# Reading the interface between a minibinder and a GNAT acetyltransferase

The target is a bacterial acetyltransferase of the GNAT family, whose members transfer acetyl groups from acetyl-CoA. The binding site centres on a helix bearing small, hydrophobic and acidic residues, flanked by a strand and several loops.

Target sequence: MGVRQASLEDCEAVVALWESCALTRPWNDAESDFKQAVVGKTSDVLILEGNEQMVASAMVGFDGHRGWVYYLAVEPSRQKGGLGRQIMSAAEEYLREQGAAKIQLMVRSENSSACAFYKSLGYEQQPVLTFGRRLEP

The 68-residue binder has an N-terminal loop followed by two helices.

Starting sequence: QYAFLRGMSDEELQRARFNVIQDYEERSEYYAERGDTEGLERYKARFERLMAAIQAAFEENARASALQ

The predicted pose of the binder on its target:
């Protein structure tokens, strides 16, 4: 079981994994997100492999202030084997190497299983609100 | 190319299929509302490939069970 950095060849398979895990939204271009993360200097897509098969992935990026994790894809039944912990550990190591002092991520408020997962890793809910606005071309 | 589907249980495959269909339905409405016919066509082709791969994974599991 090991983590590797994705290459552009992984795009279709990784995006399909994200779609299979209900992580994609129609207003976001996951294929573009993947490609930009892979080619970026302070970003990447991490892939966890077992028996030469992709079993988890996560997109990571450092924006100069915070490290961010997006598209964490691990099937719930496989989380019993610690796959989520493994890929998050790799994400933390990557972002630490980029100079991030803190990692941020967002979880939908109704997703209690994701909240419990991150709490089990030692993540804390922050006392902040996030605000968003769609930017039209 | 969809090797991540291998080794999924039938329950996991059912969940993946549900998620993929939900994403397709939401994305189809999004593209249609914007008149983005090229986006819809590209996404439909990818959707069909993934659905076929999920079906093949179900069939592989069925064959494995029959051999036991």
């Amino acid at each position: 079981m090991g983590v590797r950095q994705a290459s552009l060849e992984d795009c279709e398979a990784v995006v399909a994994l994200w779609e299979s895990c209900a992580l994609t939204r129609p207003w976001n271009d996951a294929e573009s997100d993947f490609k930009q993360a892979v080619v970026g200097k302070t970003s990447d897509v991490l892939i966890l492999e077992g028996n030469e098969q992709m079993v988890a992935s996560a997109m990571v990026g450092f924006d100069g202030h915070r490290g961010w994790v997006y598209y964490l894809a691990v099937e719930p039944s496989r989380q019993k084997g610690g796959l989520g912990r493994q890929i998050m550990s790799a994400a933390e190591e990557y972002l630490r190497e980029q100079g991030a002092a803190k990692i941020q991520l967002m979880v939908r408020s109704e997703n209690s299983s994701a909240c419990a997962f991150y709490k089990s890793l030692g993540y804390e809910q922050q006392p902040v609100l996030t605000f968003g606005r769609r930017l039209e071309p | 190319q969809y090797a991540f589907l291998r080794g999924m249980s039938d329950e996991e495959l059912q969940r993946a299929r549900f998620n993929v269909i939900q994403d397709y339905e939401e994305r189809s409405e999004y593209y249609a509302e914007r008149g983005d016919t090229e986006g819809l066509e590209r996404y439909k082709a990818r959707f069909e490939r993934l659905m076929a791969a999920i079906q093949a994974a179900f069939e592989e599991n069925a064959r494995a069970s029959a051999l036991q």

All structures and binding outcomes here are computational estimates, with no measurements behind them. Each variant is built from and compared with the working design, the best sequence so far. Mutations always refer to the binder.

## Along the target's helix

The variant p.Asn19Tyr/p.Tyr43Lys is far inferior by the score. In the starting design, Asn19 on the binder's first helix hydrogen-bonds to the backbone of target Ser20 and rests against Ala22, while Tyr43 on its second helix only grazes target Glu19. A bulky tyrosine may not fit in asparagine's place, but the variant has no reliable bound model to confirm this.

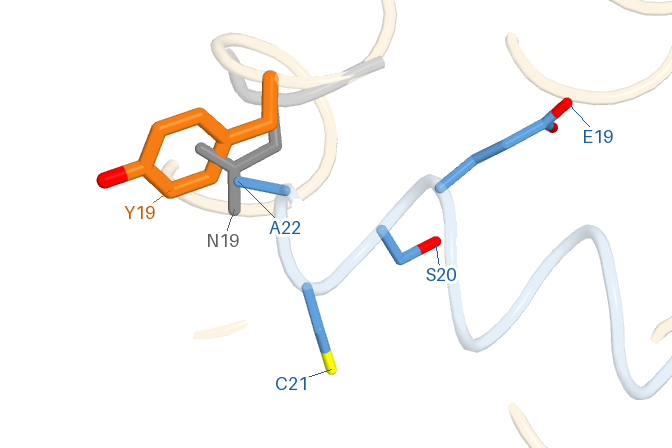
Here p.Asn19Tyr is overlaid on the earlier pose, with the old side chain gray, the new one orange and target Glu19 through Ala22 blue. Only one of the repeated predictions is pictured each time, with dashes for its possible hydrogen bonds; the text goes by what most predictions agree on, which may be fewer bonds.

Computed binding also drops sharply with p.Phe4Val/p.Tyr30Ser. Binder Phe4, in the N-terminal loop, originally covers target Ala16, Leu17 and Met54, and first-helix Tyr30 leans on target Pro26 and Trp27. Removing both rings probably sacrifices hydrophobic contact at either end of the site, and no convincing complex emerges.

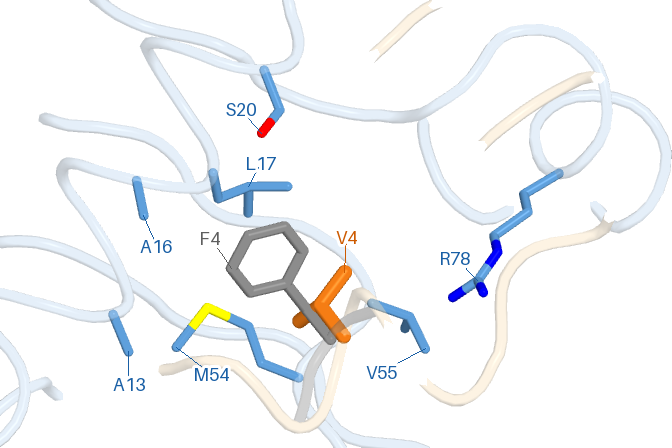
The mutation p.Phe4Val is placed on the earlier pose near target Ala16, Leu17 and Met54.

With p.Arg6Ser/p.Val20His, predicted affinity is much lower. Binder Arg6 in the loop only brushes target Gln53 and Arg78, as first-helix Val20 does target Glu19 and Ser20. Such light contacts explain little, and the variant's placement is uncertain, though histidine might crowd the target's helix. The starting sequence remains the working design.

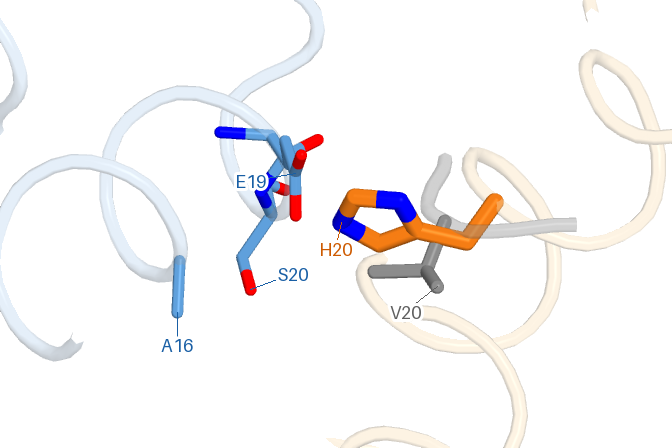
An overlay on the earlier pose shows p.Val20His beside target Ala16, Glu19 and Ser20.

## The N-terminal loop and its surroundings

The mutation p.Ala3Ser is predicted to stabilize the complex greatly and enters the working design. Where alanine hardly reaches target Gln53, serine settles against it and hydrogen-bonds to the backbone of target Met54. This small polar residue plausibly fastens the loop to the strand, outweighing a lost hydrogen bond between binder Gln1 and target Glu12.

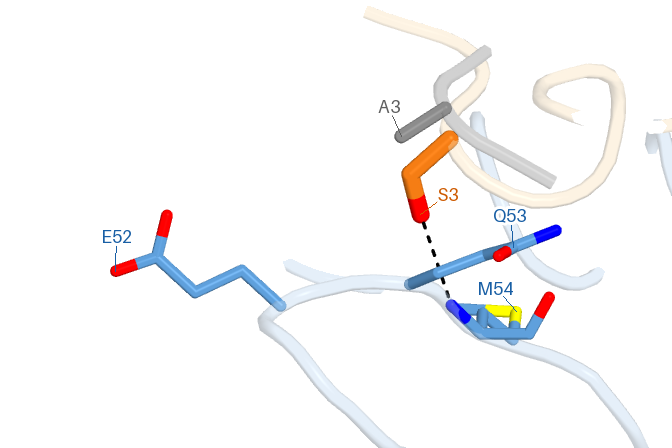
The mutation p.Ala3Ser appears with target Glu52, Gln53 and Met54.

Combining p.Phe4Asn/p.Leu50Tyr sends computed binding far down. Binder Phe4 now lies against target Ala16, Leu17 and Ser20, and second-helix Leu50 also meets that alanine. Polar asparagine may suit this largely hydrophobic patch poorly, or tyrosine may overfill it. No dependable pose is available to distinguish these possibilities.

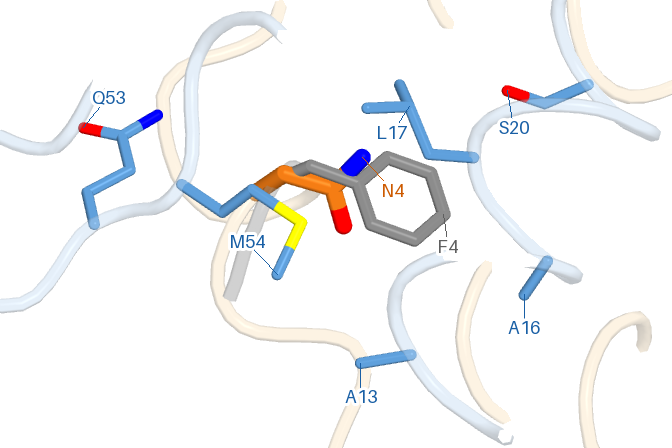
On the earlier pose, p.Phe4Asn faces target Ala16, Leu17 and Ser20.

The pair p.Phe4Leu/p.Arg49Pro is predicted to destabilize the complex severely, leaving its geometry unresolved. Leucine stays hydrophobic but lacks the ring. Proline removes the charge behind binder Arg49's salt bridge to target Glu12 and could distort the second helix, so either mutation might be responsible.

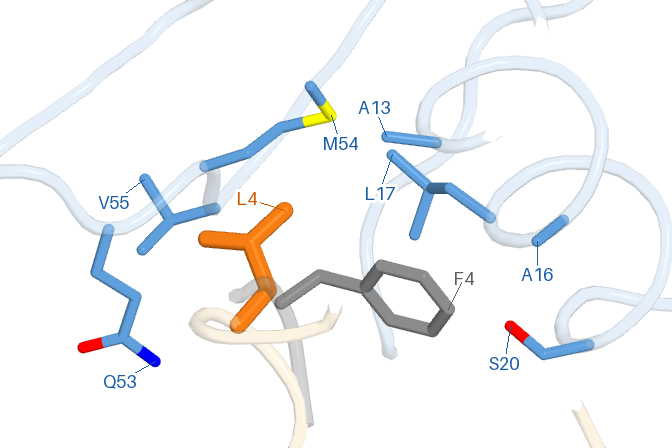
Target Ala16, Leu17 and Met54 surround p.Phe4Leu, superimposed on the earlier pose.

Predicted affinity is essentially unchanged by p.Arg6Leu, which is not kept. Leucine gives up arginine's hydrogen bond to the backbone of target Glu52 but still touches Gln53 and bonds to it through its own backbone. That interaction needs no particular side chain, which may explain the tolerance.

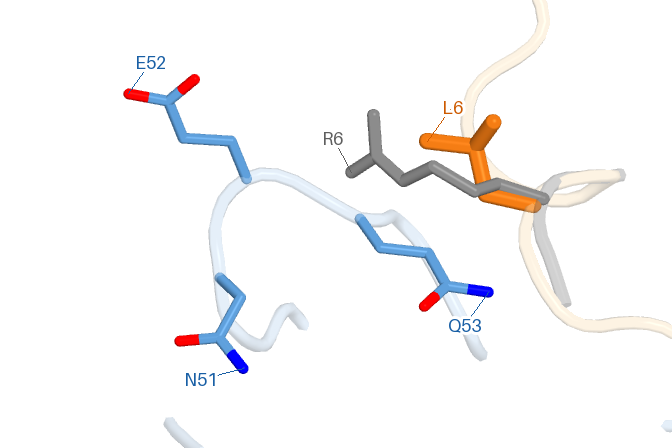
The mutation p.Arg6Leu sits alongside target Asn51, Glu52 and Gln53.

By the score, p.Ser3Trp/p.Asn19Ile is greatly inferior. Binder Ser3 and Asn19 hydrogen-bond to the target's backbone at Met54 and Ser20, respectively. Greasier replacements, one of them very large, probably disrupt these close polar contacts, although the variant cannot be positioned reliably.

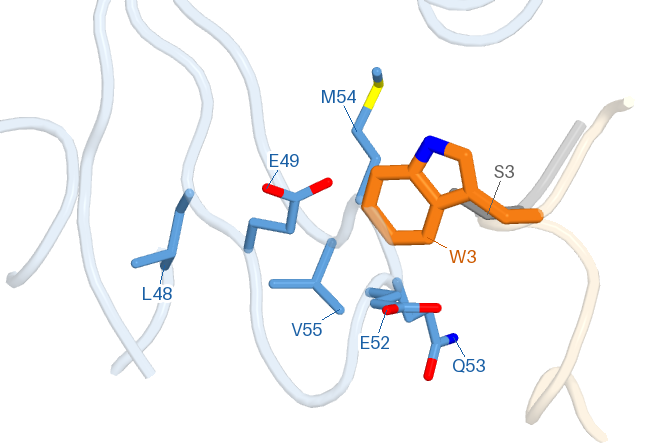
Laid onto the earlier pose, p.Ser3Trp is shown with target Gln53, Met54 and Val55.

Computed binding goes up with p.Glu12Gly, and the working design adopts it. Binder Glu12, early in the first helix, hydrogen-bonds to target Ser77, whereas glycine merely skims Pro76 and Ser77. Removing the side chain may let the binder's loop settle closer: its Tyr2, Phe4 and Met8 gain contacts with target Ala13, Glu75 and Pro76, respectively.

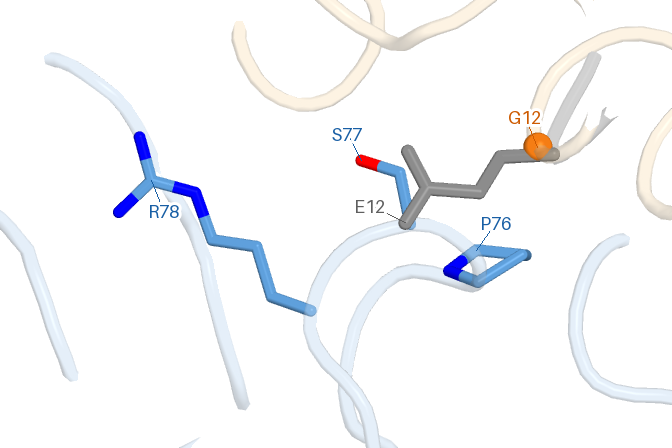
The mutation p.Glu12Gly lies opposite target Pro76, Ser77 and Arg78.

For p.Phe4Met, predicted affinity is far lower. Methionine still reaches target Ala16, Leu17 and Met54 but loses Ser20 and Glu75, and binder Tyr2 slips away from target Ala13. Because this mutation comes alone, it suggests that a flexible hydrophobic chain cannot replace the broad, flat ring.

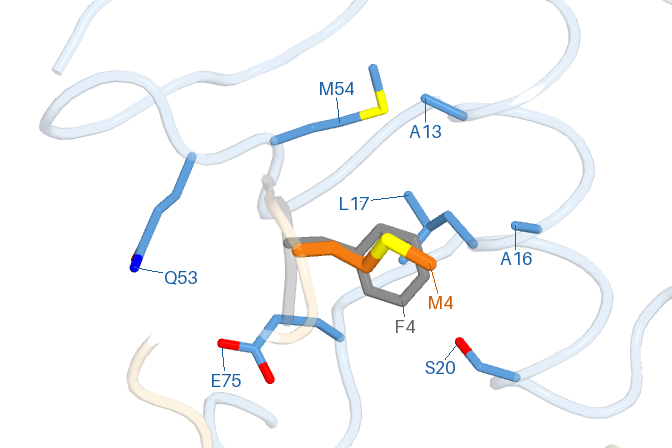
The mutation p.Phe4Met is drawn among target Ala16, Leu17, Ser20, Met54 and Glu75.

The variant p.Phe4Tyr/p.Ala16Ser scores about level with the working design and is set aside. Tyrosine preserves the ring's contacts and adds hydrogen bonds to target Ser20 and the backbone of target Ala16. Binder residue 16, on the first helix, touches target Ser20 either way. The new bonds may simply repay the cost of taking hydroxyl groups out of water.

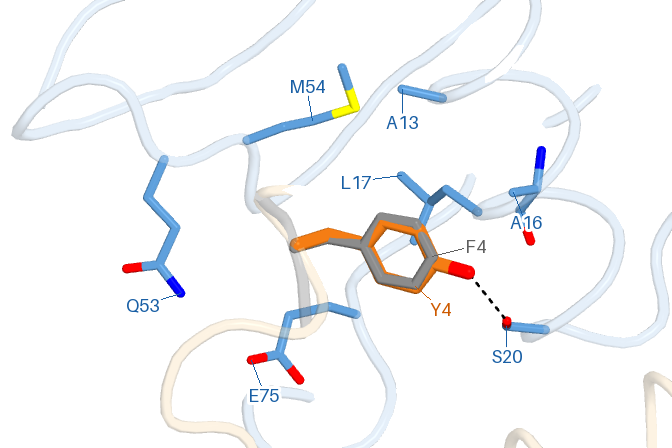
Target Ala16, Leu17, Ser20 and Glu75 frame p.Phe4Tyr.

With p.Tyr2Phe, computed binding goes down. The ring still lies across target Glu12, Ala13 and Ala16, but without a hydroxyl it cannot hydrogen-bond to the glutamate. That bond likely helps steady the loop, since binder Arg6 also loses contacts. Tyrosine stays.

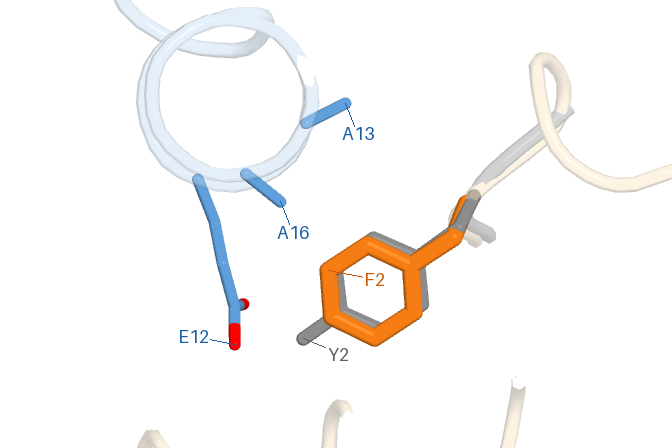
The mutation p.Tyr2Phe is seen against target Glu12, Ala13 and Ala16.

The charge reversal p.Arg6Glu makes little difference to predicted affinity, so arginine remains. Glutamate loses the hydrogen bond to target Asn51's backbone and the packing against Gln53, yet the binder's backbone still bonds to Gln53. As with leucine, the side chain seems secondary, which casts suspicion on His20 in the earlier p.Arg6Ser/p.Val20His pair.

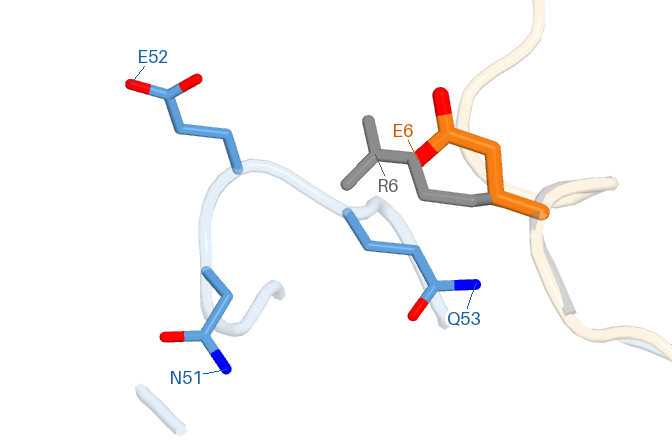
Target Asn51, Glu52 and Gln53 accompany p.Arg6Glu.

## The binder's helices and the acidic surface

The variant p.Arg46Val/p.Leu50Phe is predicted to destabilize the complex substantially. On the binder's second helix, Arg46 forms salt bridges with target Glu19 and Glu31, and Leu50 meets target Ala16. Valine cannot pair with those acids, and phenylalanine may be too large. No trustworthy pose results, and the two effects cannot be separated.

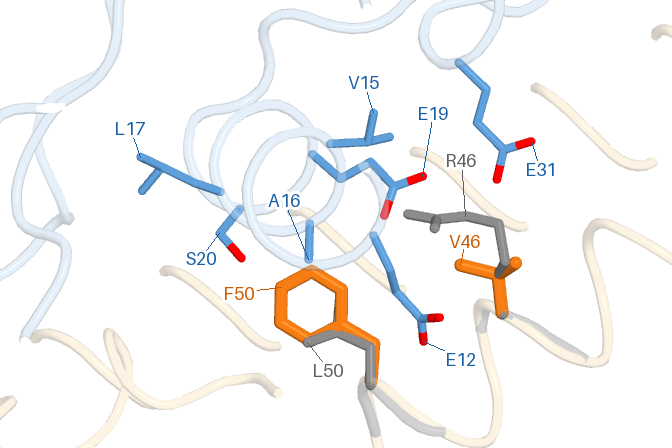
The pair p.Arg46Val/p.Leu50Phe is overlaid on the earlier pose near target Ala16, Glu19 and Glu31.

Computed binding holds steady with p.Arg42Asn, which is not carried forward. Second-helix Arg42 forms a salt bridge with target Glu31, while asparagine makes no lasting contact. This bridge appears dispensable, as ion pairs exposed to water often are.

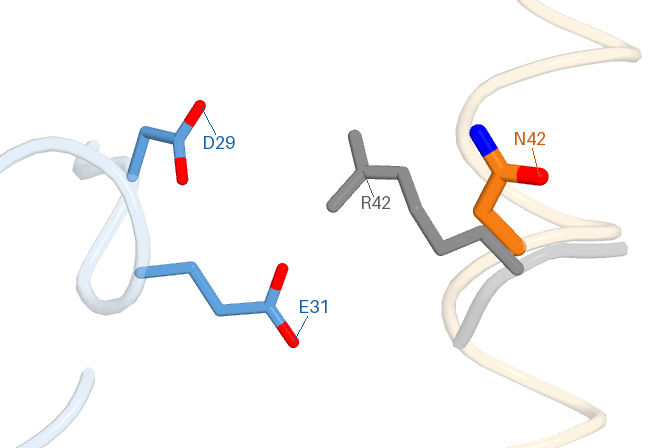
The mutation p.Arg42Asn is shown near target Asp29 and Glu31.

## Around the target's proline and tryptophan loop

The variant p.Asp23Ala/p.Ser65Arg is superior by the score and becomes the working design. First-helix Asp23 hydrogen-bonds to target Thr24 but sits near the negative charge of target Glu19. Alanine gives up the bond and removes the repulsion, plausibly a favorable trade. Binder residue 65 has no persistent target contact before or after, though a contribution from arginine cannot be excluded.

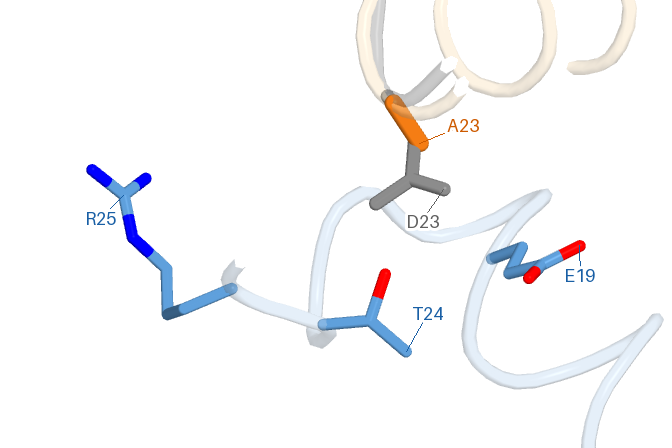
The mutation p.Asp23Ala appears beside target Glu19, Thr24 and Arg25.

Predicted affinity is higher with p.Tyr30Phe/p.Tyr31Leu, and both first-helix mutations are kept. Binder Phe30 rests on target Pro26 and Trp27 just as tyrosine does, while binder residue 31 makes no sustained contact in either form. The contacts do not explain the gain, though a less polar ring or a more stable helix might.

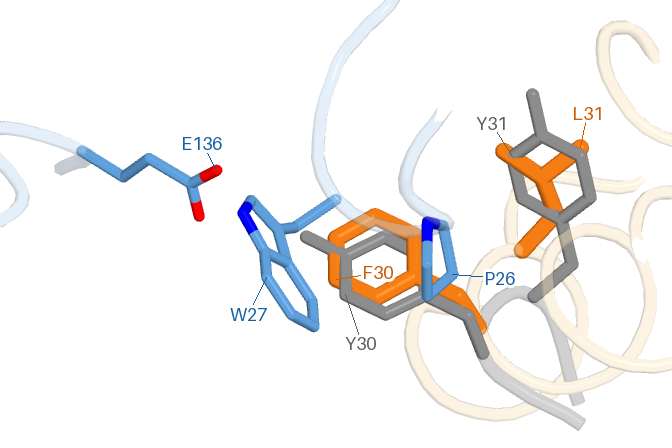
The pair p.Tyr30Phe/p.Tyr31Leu is drawn with target Pro26, Trp27 and Glu136.

## The whole interface

The best design overall carries p.Ala3Ser/p.Glu12Gly/p.Asp23Ala/p.Tyr30Phe/p.Tyr31Leu/p.Ser65Arg. It is far superior to the start by the score, and its interface is confidently modelled.

Final sequence: QYSFLRGMSDEGLQRARFNVIQAYEERSEFLAERGDTEGLERYKARFERLMAAIQAAFEENARARALQ

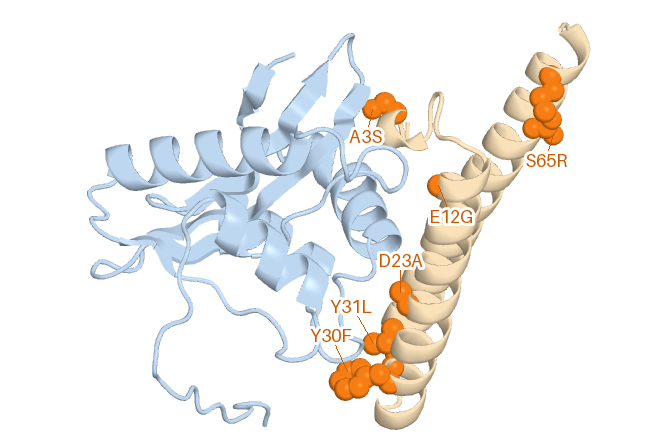
The final complex shows the target in pale blue and the binder in pale orange, with side chains that differ from the start as orange spheres.

The predictions favor a closely fitted binder loop: Tyr2 with its hydroxyl on target Glu12, a small polar Ser3 against the strand, and an aromatic ring at position 4 over target Ala16 and Leu17. Binder position 6 accepts quite different side chains, and glycine is preferred to glutamate at position 12.

Along the binder's helices, the favored design places Asn19 at the backbone of target Ser20, a small neutral residue at 23 and a ring at 30 against target Pro26 and Trp27. Binder Arg46 and Arg49 pair with target Glu19 and Glu12, and binder Leu50 covers target Ala16. These preferences are less certain because they come from paired mutations.

The clearest things to avoid in the binder are losing the ring at position 4 or the hydroxyl at position 2. More tentatively, the predictions discourage extra bulk at positions 3, 19, 20 and 50, proline within the second helix, and an acidic side chain beside target Glu19.